Biochemist: The target is a DUF1499 domain-containing protein from Actinomycetes: MGLFASNGTLEKSYSDDVDAVRTAITEHCREQGHHLGSVSQDQMRFEVSTKRTAMNWGTAVVLTLTPTGSGTNVVIDYDNVDGSPRALMDGRKNTKTITKFVDGLSATLHG

The starting nanobody, numbered sequentially, is: QVQLVESGGGLVQPGGSLRLSCAASGSISSIWLMGWYRQAPGEQRESVASMFSDGEIKYADSVKGRFTISRDNAKNTVALQMNSLKPEDTAVYYCHAIQLAGGKVHKYWGQGTQVTVSS

The two are predicted to dock like this:
Amino acid sequence: MGLFASNGTLEKSYSDDVDAVRTAITEHCREQGHHLGSVSQDQMRFEVSTKRTAMNWGTAVVLTLTPTGSGTNVVIDYDNVDGSPRALMDGRKNTKTITKFVDGLSATLHG
Amino acid sequence: QVQLVESGGGLVQPGGSLRLSCAASGSISSIWLMGWYRQAPGEQRESVASMFSDGEIKYADSVKGRFTISRDNAKNTVALQMNSLKPEDTAVYYCHAIQLAGGKVHKYWGQGTQVTVSS
Repeated sequence: MGLFASNGTLEKSYSDDVDAVRTAITEHCREQGHHLGSVSQDQMRFEVSTKRTAMNWGTAVVLTLTPTGSGTNVVIDYDNVDGSPRALMDGRKNTKTITKFVDGLSATLHG
Repeated sequence: QVQLVESGGGLVQPGGSLRLSCAASGSISSIWLMGWYRQAPGEQRESVASMFSDGEIKYADSVKGRFTISRDNAKNTVALQMNSLKPEDTAVYYCHAIQLAGGKVHKYWGQGTQVTVSS
């Protein structure tokens, strides 16, 4: 994990069905102020831009849902825009933002 | 699948101005961000300015008030107007784009254009 790494892929399995996961993505984005962009025609791919601030230029996120026999698998591809000076990066990896996003999604499903 | 071509770099005296341009071609319909990064010798690449697809603009603090990013939608180009240039602005400037396509986030870089601010 390098100091300049801004992108990655995560995979998360939920016991919830695809409709529940879709609703949670929409609600989580609404609650947190993230922008929900394009949704694929089959409603299995969601493009999200996380909220931007002065020090966080946001993260581009693509979530791909696949139904499973026991719920839904979500593949999460992301790239974080680095707006901070490089000297401030060593304790503030891009994974913090995407981890918070994923944790919030999981909480929306179970809260 | 997206190609970025920069132009406009050069040698300029302190206090001078330069205008960089970056043209995007290829499958450009889903570009989420276009912007500029720079890298000075011995340093890590750093963000300079970005324009997001919703029209929002972000600048690094070090260039705010001196640099202006703009877009020509007809030509699918972004430009960086650099005024009041300082020796510390000397770097290779890279055009950068992020595209959301095919279930993935794609990142593109130009080959870079040298900007040198020296007496």

Structural biologist: Every structure and every gain, loss or tie discussed here is a computational estimate, not a measurement.

Biochemist: What does F52L+Y59R+G103N do to the binder?

Structural biologist: Predicted binding is much weaker, with no reliable docking. F52 in CDR2 originally rests against target R52, W57 and V81, while Y59 and G103 only graze the target. Losing the ring may matter, but the substitutions cannot be separated.

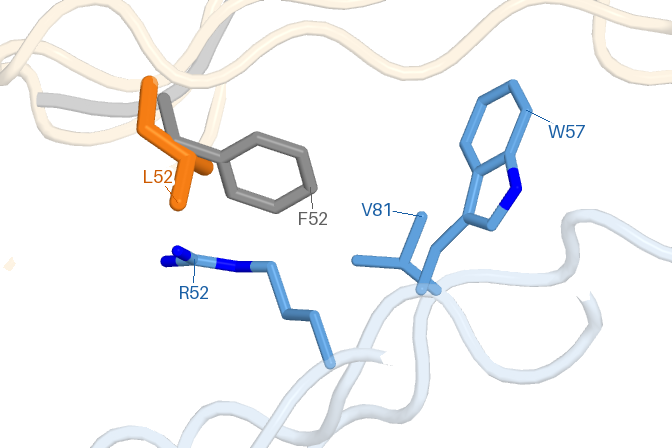
F52L overlaid on the earlier pose near target R52, W57 and V81, with the old side chain gray, the new orange and target residues blue. The close-ups each come from a single predicted structure, whose polar contacts are dashed; a bond that most other predictions lack is treated as absent in the text.

Biochemist: And K58E+V105R?

Structural biologist: It underperforms badly in silico and finds no convincing placement. Binder K58 normally hydrogen-bonds to the target's T53 backbone and leans on W57; V105 in CDR3 nestles against target A60 and D77 through D79. Either the charge reversal or the bulky arginine could be responsible.

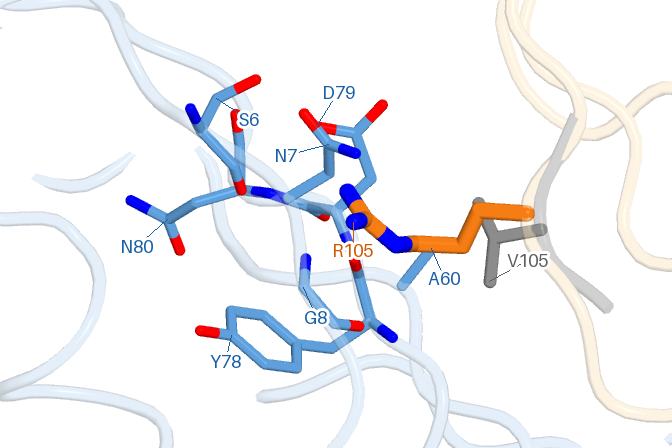
V105R overlaid on the earlier pose near target A60, Y78 and D79.

Biochemist: What about L100F+K104R in CDR3?

Structural biologist: That comes out ahead in the prediction and becomes the working design. Phenylalanine keeps leucine's contacts with target E47 and V62 and adds A60. Arginine forms a salt bridge with target D77, which lysine only brushed. Broader packing and charge pairing could both contribute.

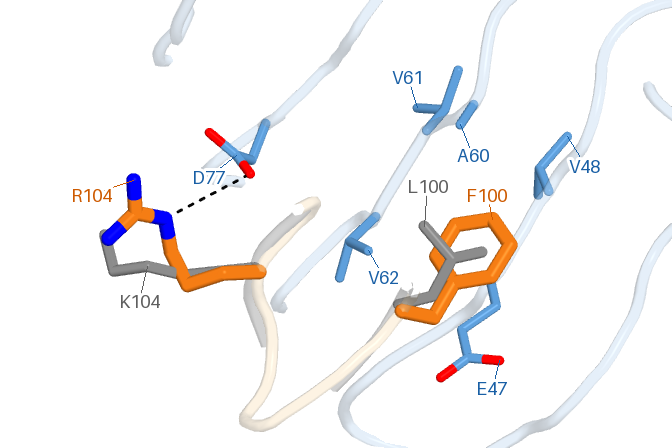
L100F+K104R with target E47, A60, V62 and D77.

Biochemist: How does L33R+F100A fare?

Structural biologist: It is a far poorer predicted binder, lacking a dependable pose. Arginine puts a charge where L33 in CDR1 met target V81, and alanine removes the ring covering target A60 and V62. Either could undermine hydrophobic packing.

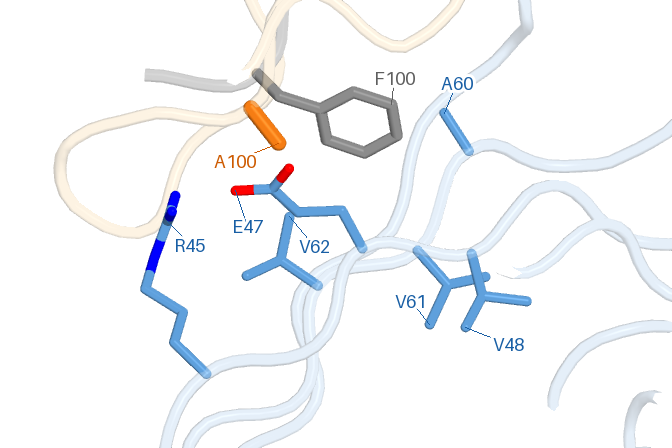
F100A near target E47, A60 and V62.

Biochemist: Does K107R in CDR3 change anything?

Structural biologist: Predicted binding is stronger, so it joins the working design. Lysine by now only skims target S6 and D79. Arginine forms a salt bridge with D79 and a hydrogen bond to the N80 backbone, probably because its broad guanidinium group can serve both.

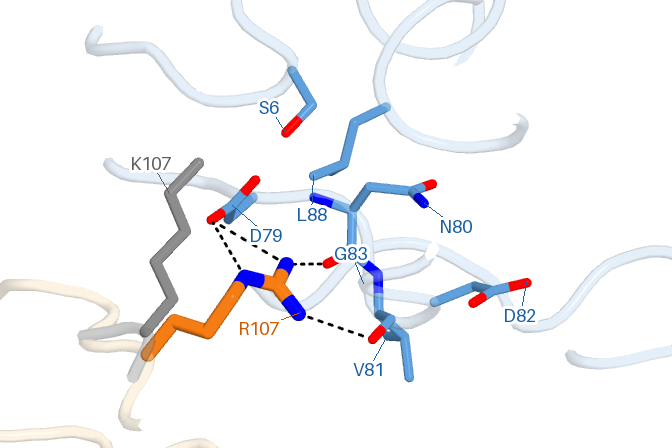
K107R with target S6, D79 and N80.

Biochemist: And R107L at that position?

Structural biologist: It is predicted to weaken binding, so arginine stays. Leucine hardly reaches target D79 and can make neither polar interaction. New contacts elsewhere, including binder I98 against D79, apparently fail to compensate.

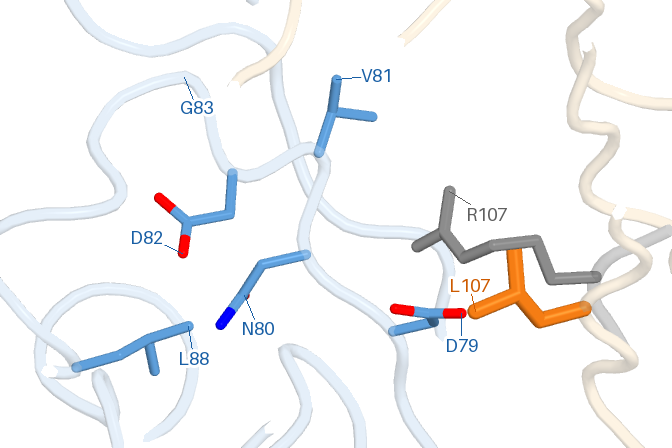
R107L with target D79 and N80.

Biochemist: What happens with F52Y?

Structural biologist: The prediction is essentially unchanged, and phenylalanine stays. Tyrosine still lies against target R52, but exchanges packing on W57 and V81 for a hydrogen bond to the W57 backbone. That looks like an even trade.

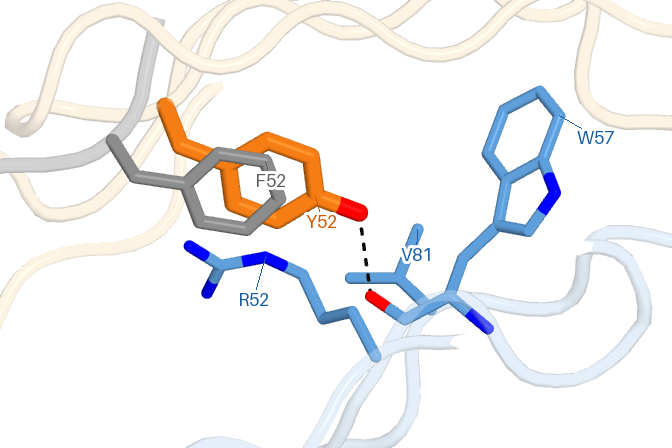
F52Y with target R52, W57 and V81.

Biochemist: And F100N?

Structural biologist: It comes out far behind in the prediction. Asparagine hydrogen-bonds to target E47 and still touches V62, but loses A60. Binder W32 and V105 also lose contact with target V81 and V61, respectively. A polar amide seems poorly suited to this largely nonpolar patch of strands.

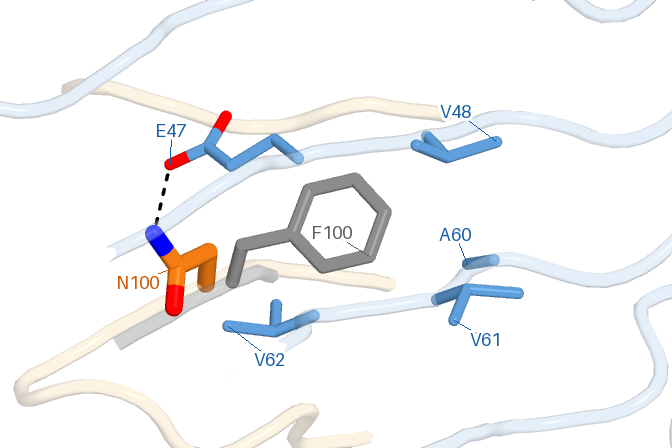
F100N with target E47, A60 and V62.

Biochemist: How about W32F in CDR1?

Structural biologist: It outperforms the working design in silico and replaces it. The smaller ring keeps target S49 and A60 but releases V81, whose backbone now hydrogen-bonds to framework Y37. Less bulk may let the binder settle differently, though the contacts alone do not establish why.

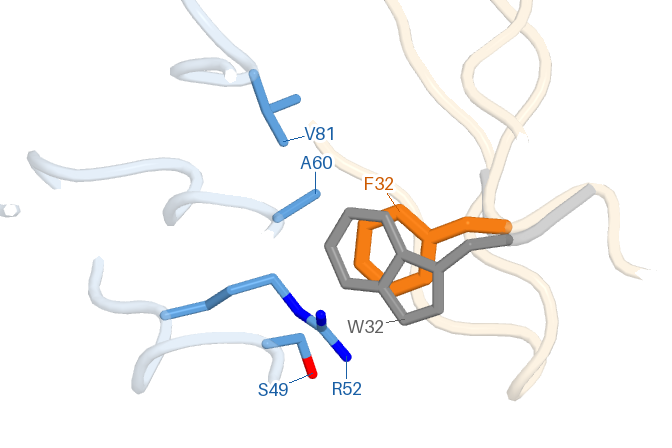
W32F with target S49, A60 and V81.

Biochemist: What does L33N do next door?

Structural biologist: Predicted binding holds level, and leucine is retained. Asparagine largely lets go of target V81, and binder Y37 loses its hydrogen bond there. However, binder F32 picks up target T59 and V81, and F52 regains W57, so neighbors may be compensating.

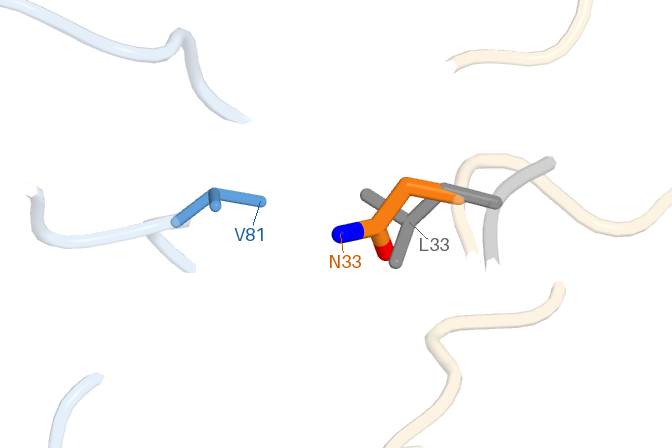
L33N with target V81.

Biochemist: And F52L+D54Y in CDR2?

Structural biologist: This is a poorer predicted binder. Leucine keeps target R52 but loses V81, while tyrosine abandons aspartate's salt bridge with R52 and touches target H35 instead. Binder L33 also loses V81, and S50 loses target W57. Both substitutions plausibly loosen this region.

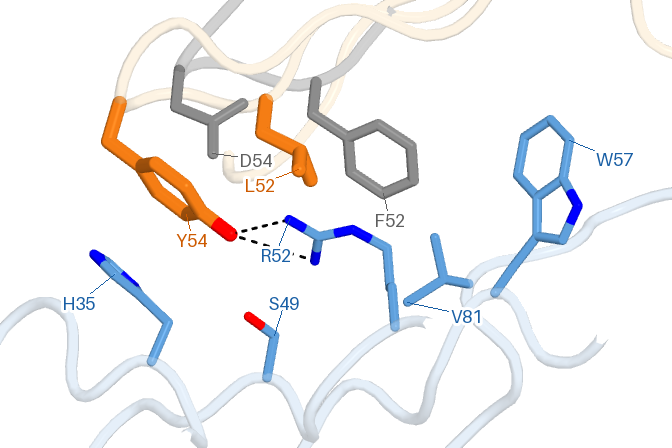
F52L+D54Y with target H35, R52 and V81.

Biochemist: What about F100P?

Structural biologist: It ties in silico, so phenylalanine remains. Proline contacts only target E47, giving up A60 and V62, while binder V105 regains target D79. Those losses do not explain a tie. Proline might stabilize the loop's shape; evidently an aromatic ring is not essential here.

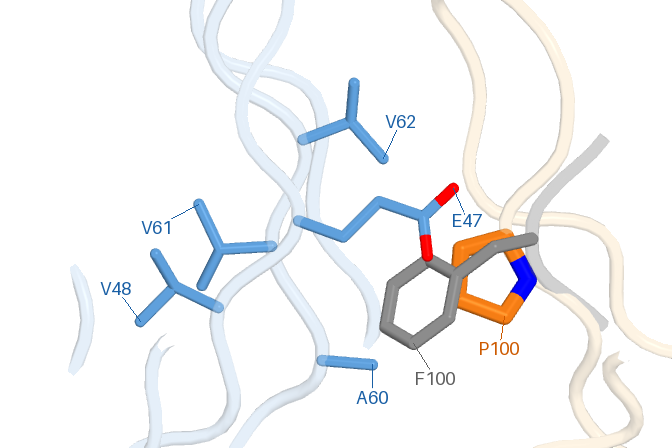
F100P with target E47, A60 and V62.

Biochemist: And combined as F32M+E56Y+F100P?

Structural biologist: Predicted binding is far weaker, without a trustworthy complex. Methionine replaces the ring against target S49 and A60, and tyrosine removes the charge that pairs E56 in CDR2 with target R52. Proline was tolerated alone, so suspicion falls on the other substitutions or the combination.

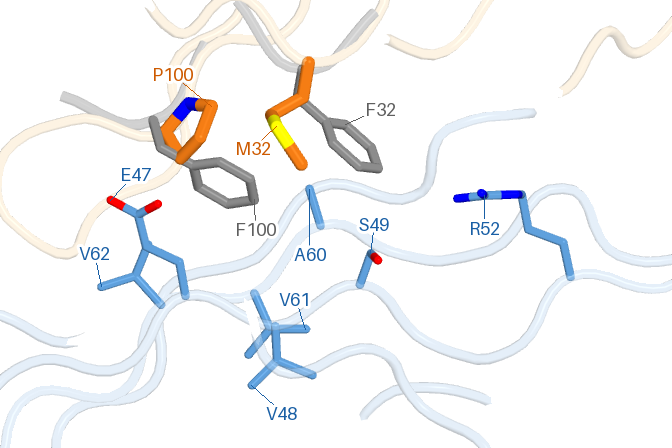
F100P and F32M overlaid on the earlier pose near target E47, S49, A60 and V62.

Biochemist: How does R104V+V105H do?

Structural biologist: It underperforms by a wide margin, and its placement is uncertain. In the working design, R104 lies against target D77, while V105 fits against A60, V61 and V62 and hydrogen-bonds to D77 through its backbone. Histidine may crowd that site, though removing arginine could also hurt.

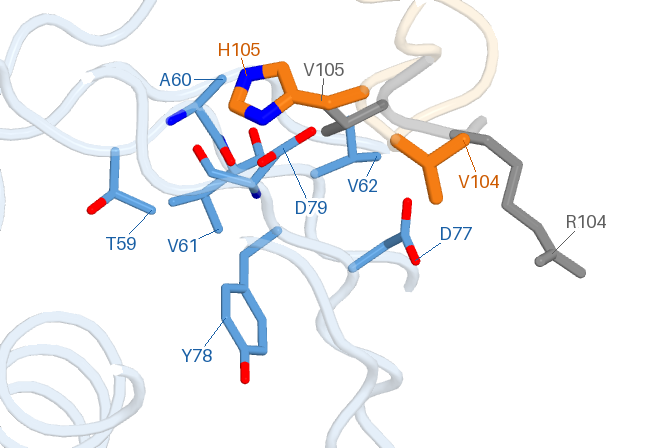
R104V+V105H overlaid on the earlier pose near target A60, V61, V62 and D77.

Biochemist: What about E56R alone?

Structural biologist: It is predicted to weaken binding sharply, leaving no credible pose. Glutamate lies along target R52 and forms a salt bridge with it. Arginine would bring like charges together, so lost attraction and added repulsion are the likely causes.

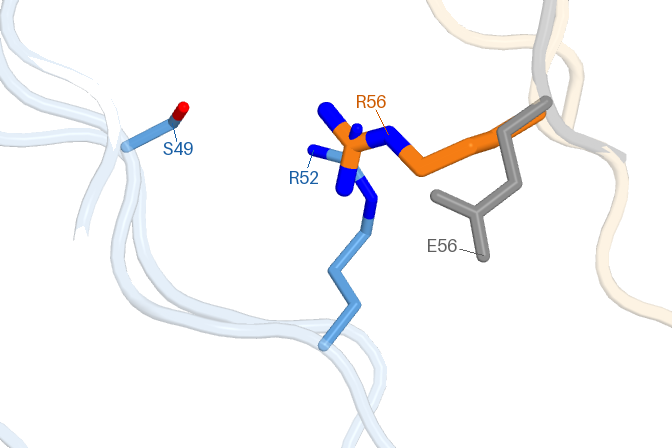
E56R overlaid on the earlier pose near target S49 and R52.

Biochemist: And S30G+S50A+H106L?

Structural biologist: This is a better predicted binder and becomes the working design. Binder positions 30 and 106 have no persistent target contact before or after. At 50, alanine touches target W57 as serine did, perhaps suiting the ring better without a hydroxyl. Binder Y37, Q44 and K58 gain contacts with target S84, P85 and R52, respectively, but no single substitution can take credit.

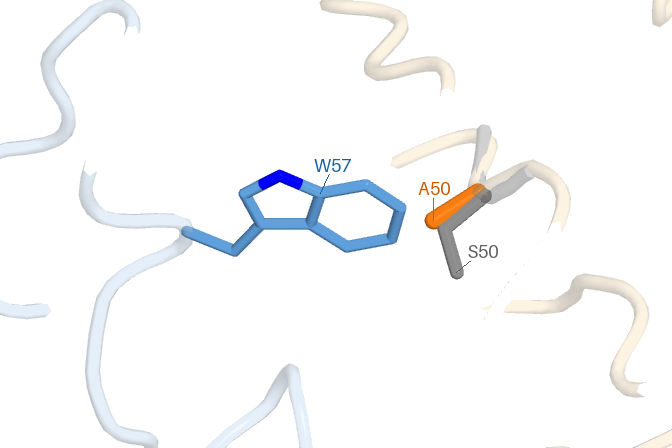
S50A with target W57.

Biochemist: What does E56K+F100H give?

Structural biologist: It falls far behind in the prediction, with no settled binding mode. Lysine replaces the acid facing target R52 with a positive charge, and histidine brings polarity to target A60 and V62. These echo E56R and F100N, so either could suffice.

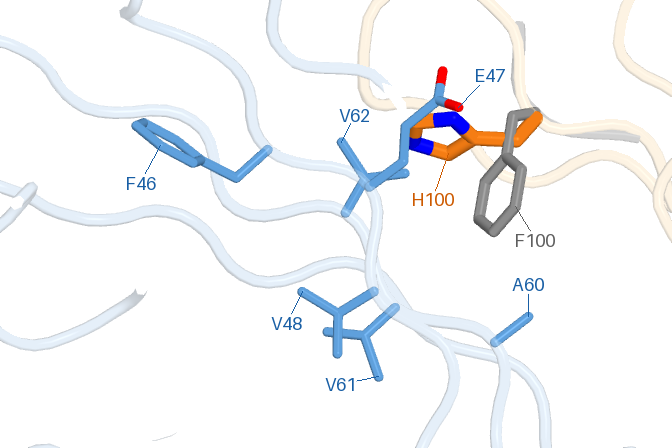
F100H overlaid on the earlier pose near target E47, A60 and V62.

Biochemist: Which design is best overall?

Structural biologist: The one carrying S30G+W32F+S50A+L100F+K104R+H106L+K107R, a far better predicted binder than the start, with a confidently modelled interface: QVQLVESGGGLVQPGGSLRLSCAASGSISGIFLMGWYRQAPGEQRESVAAMFSDGEIKYADSVKGRFTISRDNAKNTVALQMNSLKPEDTAVYYCHAIQFAGGRVLRYWGQGTQVTVSS

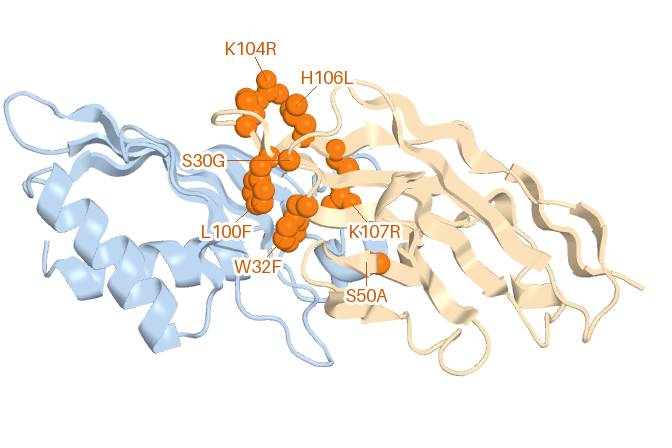
The final complex, with the target pale blue, the binder pale orange and side chains that differ from the start as orange spheres.

Biochemist: So what does this target want from a binder?

Structural biologist: The predictions favor nonpolar packing flanked by complementary charges. Binder F32, F100 and V105 cover the target strands around A60. Phenylalanine is preferred to tryptophan at 32, proline is tolerated at 100, and compact valine is the safest choice at 105, although its replacements appear only in combinations.

For charge, they favor acidic binder D54 and E56 beside target R52, and arginine at 107 against target D79 and the neighboring backbone. An aromatic at binder 52 also suits target R52, while binder A50 and K58 meet W57 and framework Y37 hydrogen-bonds to the loop around V81.

The clearest things to avoid, by these predictions, are a positive charge at binder 56, a polar amide at 100 and an uncharged side chain like leucine at 107.